# Nanobody variants against immunity protein 10

One loop glutamate stood out on the target, immunity protein 10 of a polymorphic toxin system from Enterobacterales: it met the starting nanobody with both its backbone and its charged side chain. All structures and binding effects described here were predicted by computation, and none was measured.

Target sequence: MISTKKIDAICVNCSDEDDVLTLAVGDDNSDPKNFFIIGRFDEDDFSVDECIGFQNESTQYEIPSAIEYVELNDKELVVTVNDMASNEAGAKSFHAIFKTTIDKTKIKQFLHAIFKDSSTKLNIN

Starting nanobody: QWQLVESGGGLVQAGGSLRLSCTASGFSVSTNDSGWYRQTAGNEREWVAFIDSDGNTDYADSVKGRFTISRDNAKNTVYLQMNSLKPEDTAVYYCATVVQRGFWIRQYWGQGTPVTVSS

Residues were numbered sequentially along each chain, without an antibody numbering scheme. That glutamate, Glu62, lay between the target's strand residues Val20, Ile37 and Gln55 and its loop residues Phe41, Glu43 and Tyr61. The binder reached this site mainly through its CDR3 loop. Each variant was made from, and compared with, the best design so far, called the template.

1. R101I replaced a CDR3 arginine that rested against the target's Val20 and Phe41. Predicted affinity was about the same, and the template was kept. Ile101 touched target Val20 and Glu17, suggesting that an aliphatic side chain could do this job without a positive charge.

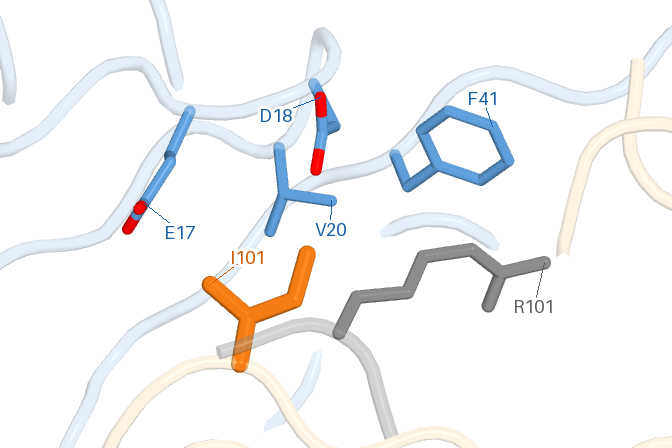
R101I, with the old side chain in gray, the new one in orange and target Glu17, Asp18, Val20 and Phe41 in blue. Here and below, any dashes link polar atoms that lie close in one sampled model; some don't hold up in repeat predictions, and the text doesn't count them.

2. R106P removed a CDR3 arginine that formed salt bridges with target Glu43 and Glu62 and hydrogen-bonded to the backbone of Phe41 and Cys51. The variant scored below the template. No reliable complex emerged, plausibly because proline could supply none of those bonds.

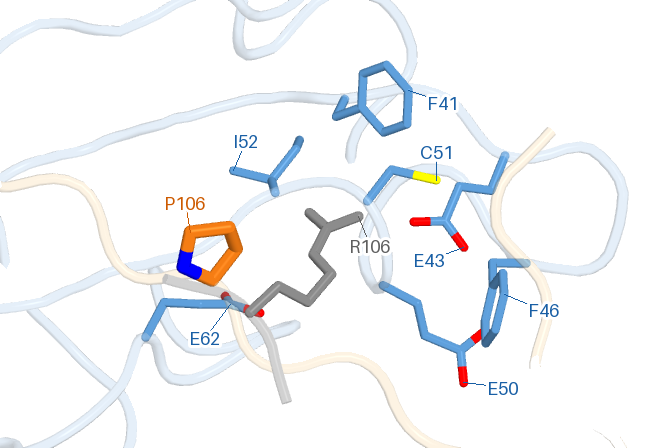
R106P beside target Phe41, Glu43, Cys51 and Glu62.

3. R106I put a branched hydrocarbon in place of the same glutamate-bridging arginine. Predicted affinity was lower. The binder could not be placed with confidence, and a nonpolar group was probably a poor partner for this acidic pocket.

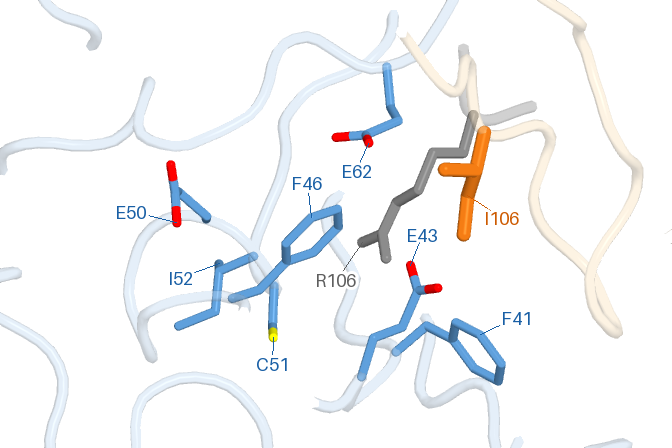
R106I laid onto the template's pose, with target Phe41, Glu43, Cys51 and Glu62.

4. R106H offered the target's Glu43 and Glu62 a polar ring instead of arginine. The calculation disfavored it. Its binding geometry was uncertain, but histidine, being shorter and mostly neutral, was unlikely to bridge both acids.

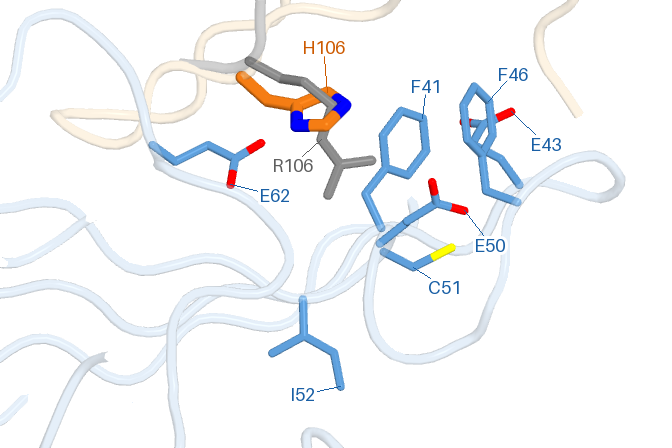
R106H among target Phe41, Glu43, Phe46 and Glu62.

5. W104G removed the CDR3 tryptophan that lay across target Val20, Ile37, Ile38, Gly39, Gly53 and Glu62. This variant was expected to be a weaker binder. It gave no dependable model, perhaps because glycine left this largely nonpolar patch uncovered.

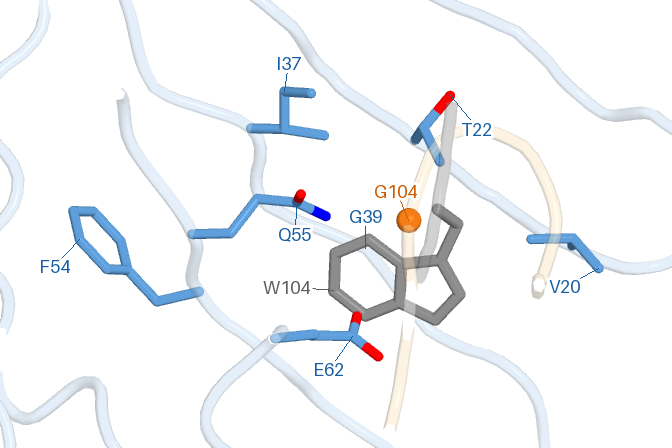
W104G over target Val20, Ile37, Gly39 and Glu62.

6. Q107Y swapped a CDR3 glutamine that leaned on the target's Tyr61 for an aromatic residue. Predicted affinity decreased, so the starting design remained the template. The rigid ring may have been hard to accommodate, though there was no trustworthy pose to show it.

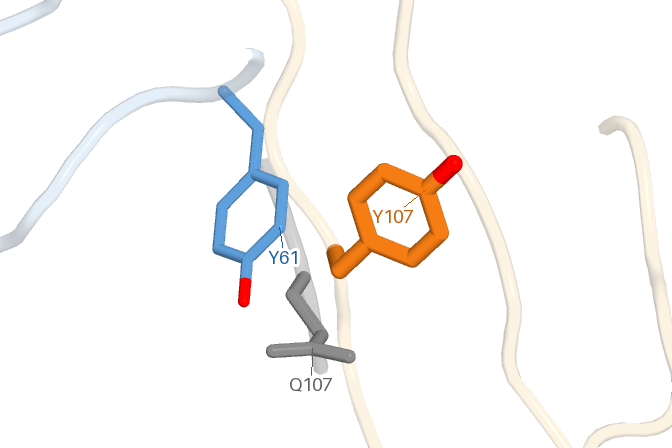
Q107Y next to target Tyr61.

7. F103T changed a CDR3 phenylalanine that touched target Ile37 and made a backbone hydrogen bond to Gln55. Predicted affinity increased, and the variant became the template. Thr103 kept the hydrogen bond and lost the Ile37 contact, while binder Trp104 gained packing against Gln55. Removing the ring may have let its neighbor settle better.

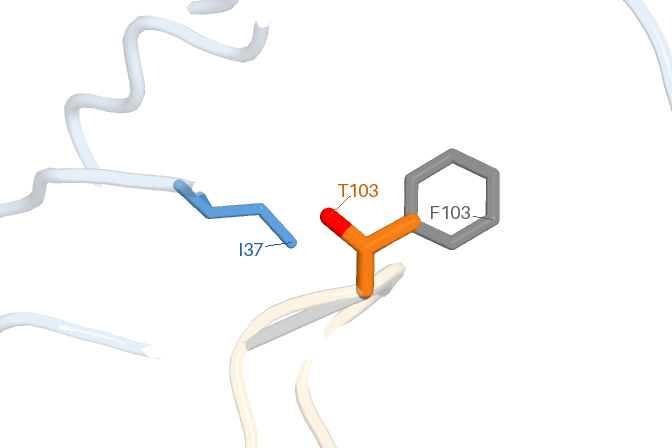
F103T next to target Ile37.

8. I105L+R106T altered adjacent CDR3 residues. Ile105 had touched target Tyr61 and bonded through its backbone to Gln55 and Glu62, while Arg106 filled the acidic pocket. The pair scored far below the template and yielded no credible complex. Losing arginine was a likely contributor, and the effect of leucine could not be separated from it.

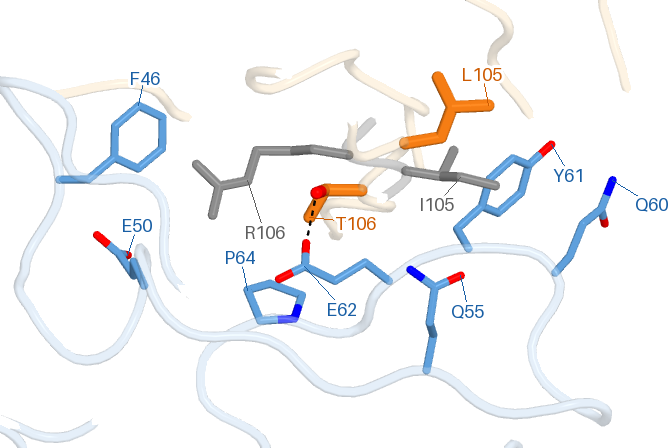
I105L+R106T with target Phe46, Gln55, Tyr61 and Glu62.

9. W104L shrank the tryptophan, whose footprint on the target's strands now included Thr22 and Gln55. Predicted affinity was essentially unchanged, and the template kept Trp104. Leu104 covered less surface but still reached target Val20, Gly39 and Glu62. Set beside the glycine result, this suggested that a medium-sized hydrophobic side chain was enough.

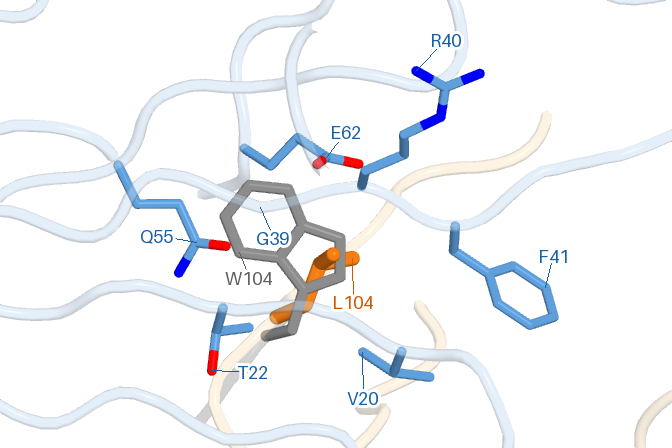
W104L over target Val20, Thr22, Gly39, Gln55 and Glu62.

10. R101G+R106Y replaced both the arginine on target Val20 and Phe41 and the one between Glu43 and Glu62. Predicted affinity was much lower. The binder's placement was unresolved. Tyrosine's inability to form salt bridges probably mattered, and glycine may also have loosened the loop.

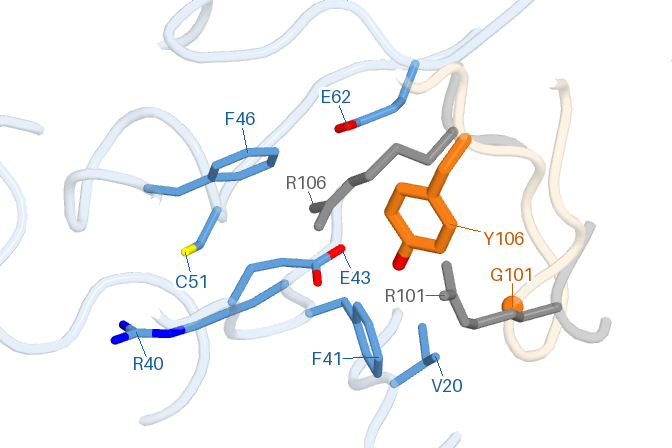
R101G+R106Y laid onto the template's pose, with target Val20, Phe41, Glu43 and Glu62.

11. Q107K exchanged the glutamine against target Tyr61 for lysine. The variant scored about level with the template and was not carried forward. Lys107 kept the packing and added a hydrogen bond to Tyr61, which may have been worth little in competition with water.

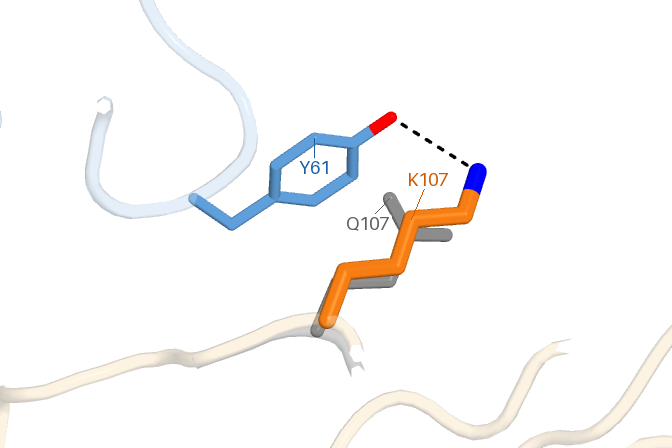
Q107K beside target Tyr61.

12. V98G removed a CDR3 side chain that also lay against the target's Tyr61. The calculation favored it, and it became the template. Gly98 only grazed Tyr61, but binder Trp104 gained contacts with target Arg40 and Phe41, and Arg106 with Cys51, while they lost Ile38 and Phe46 respectively. Glycine may have given the loop freedom to reseat itself.

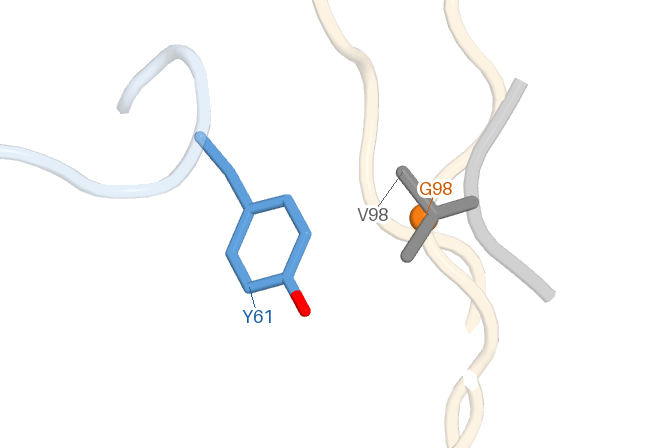
V98G beside target Tyr61.

13. R106H+Y108R changed the pocket arginine together with a CDR3 tyrosine that hydrogen-bonded to target Glu43 and touched Phe46. The result was expected to be a much weaker binder. No convincing arrangement was found, and an arginine two positions along apparently could not stand in for Arg106.

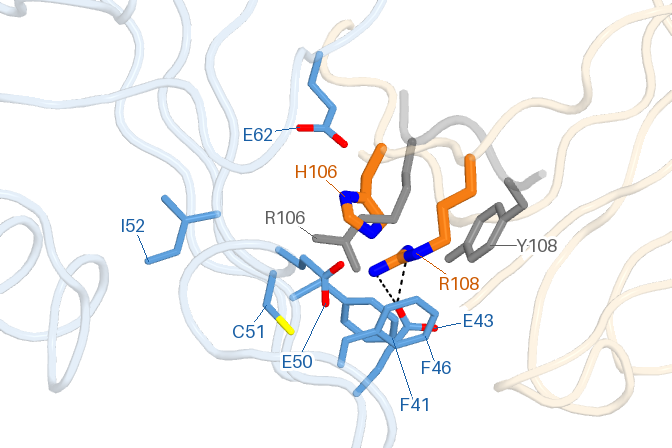
R106H+Y108R with target Phe41, Glu43, Phe46 and Glu62.

14. R106Q substituted a neutral amide for the arginine linking target Glu43, Glu62 and the nearby backbone. Predicted affinity decreased sharply. The model was too uncertain to show contacts, but the ability to donate hydrogen bonds seemed insufficient on its own.

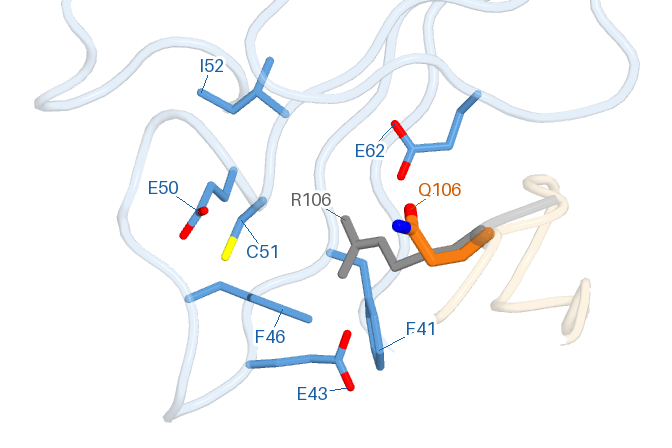
R106Q laid onto the template's pose, with target Phe41, Glu43, Cys51 and Glu62.

15. R101Y put an aromatic ring where arginine had met target Val20 and Phe41. It scored below the template. The binder adopted a different pose, with Tyr101 on target Thr22, Ala24 and Ile37. That new packing presumably did not make up for the arrangement it displaced.

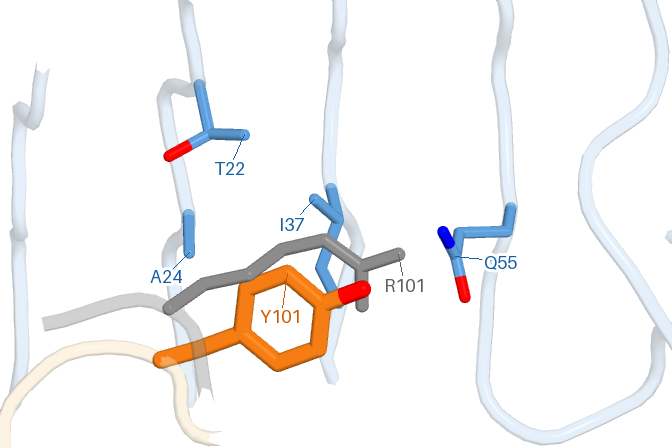
R101Y with the old binder laid onto the new pose, beside target Thr22, Ala24, Ile37 and Gln55.

16. W104E+I105N placed polar side chains where tryptophan had covered the target's strands and isoleucine had met Tyr61. The calculation strongly disfavored the pair, and no well-defined complex resulted. Lost hydrophobic packing and a negative charge near target Glu62 were both plausible causes, but neither swap was tested alone.

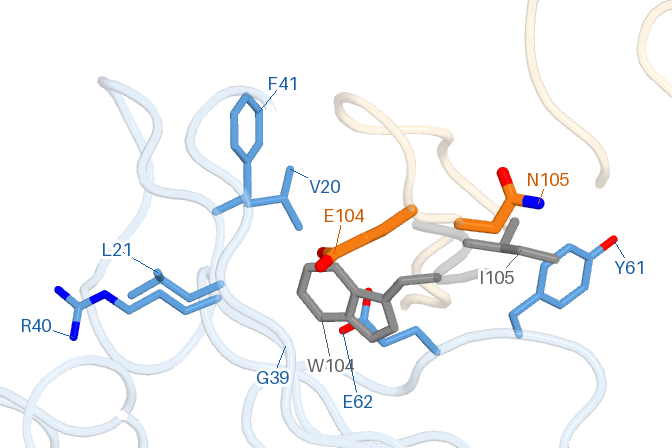
W104E+I105N with target Val20, Gly39, Phe41, Tyr61 and Glu62.

17. R106K exchanged the arginine between target Glu43 and Glu62 for another positively charged residue. Predicted affinity was far lower, and the template stayed as it was. Lysine gave no reliable pose either. The pocket probably required the reach and broad, flat guanidinium group of arginine to engage the acids and the backbone at once.

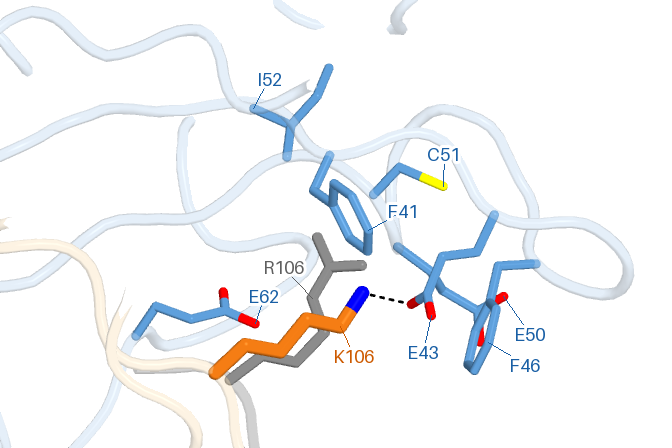
R106K among target Phe41, Glu43, Cys51 and Glu62.

18. T103K+W104L replaced the threonine whose backbone bonded to target Gln55 and the tryptophan spread over the strands. Predicted affinity was higher, and both swaps were kept. Lys103 lost the Gln55 bond but hydrogen-bonded to target Asn13 and Ser15 and lay along Thr22 and Ile37. Leu104 touched target Thr22, Ile37, Gly39, Gln55 and Glu62. Since W104L alone had been neutral on an earlier template, lysine's new reach was the likelier source of the gain, although it may have depended on the smaller neighbor.

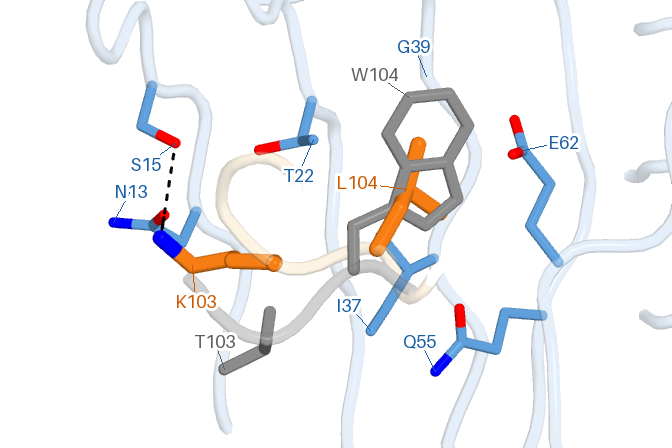
T103K+W104L with target Asn13, Ser15, Thr22, Ile37 and Gln55.

## The best design

Variant 18 was the best overall. It differed from the start by V98G+F103K+W104L, its predicted affinity was far higher, and its interface was modelled with confidence.

Final sequence: QWQLVESGGGLVQAGGSLRLSCTASGFSVSTNDSGWYRQTAGNEREWVAFIDSDGNTDYADSVKGRFTISRDNAKNTVYLQMNSLKPEDTAVYYCATGVQRGKLIRQYWGQGTPVTVSS

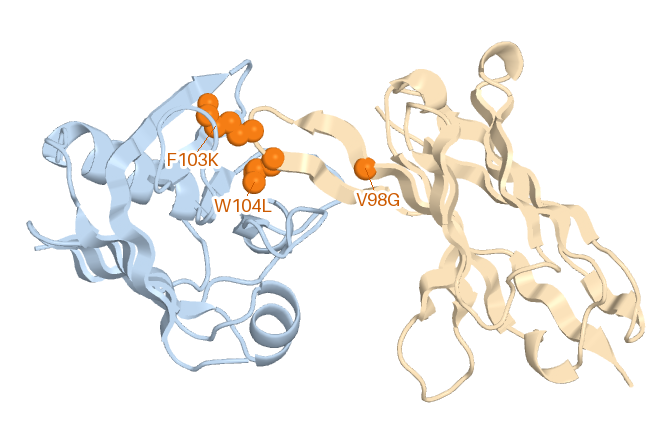
The whole final complex, with the target in pale blue, the binder in pale orange and the side chains that differ from the start as orange spheres.

## What the predictions favored

Above all, the predictions favored arginine at binder position 106, bridging target Glu43 and Glu62 and bonding to the backbone of Phe41 and Cys51. Position 104 called for a hydrophobic side chain over target Gly39 and its surroundings, with either leucine or tryptophan serving. Binder Ile105, paired backbone to backbone with Glu62, and Tyr108, bonded to Glu43, were present in every template, though neither was varied alone.

Around that core, the calculation preferred glycine to valine at 98 and threonine to phenylalanine at 103. Better still was Lys103 alongside Leu104, reaching the target's Asn13 and Ser15. Position 101 accepted arginine or isoleucine, and position 107 glutamine or lysine.

The swaps to avoid, by these predictions, were every tested replacement of Arg106, even lysine, along with glycine at 104, the polar pair W104E+I105N, and tyrosine at 101 or 107.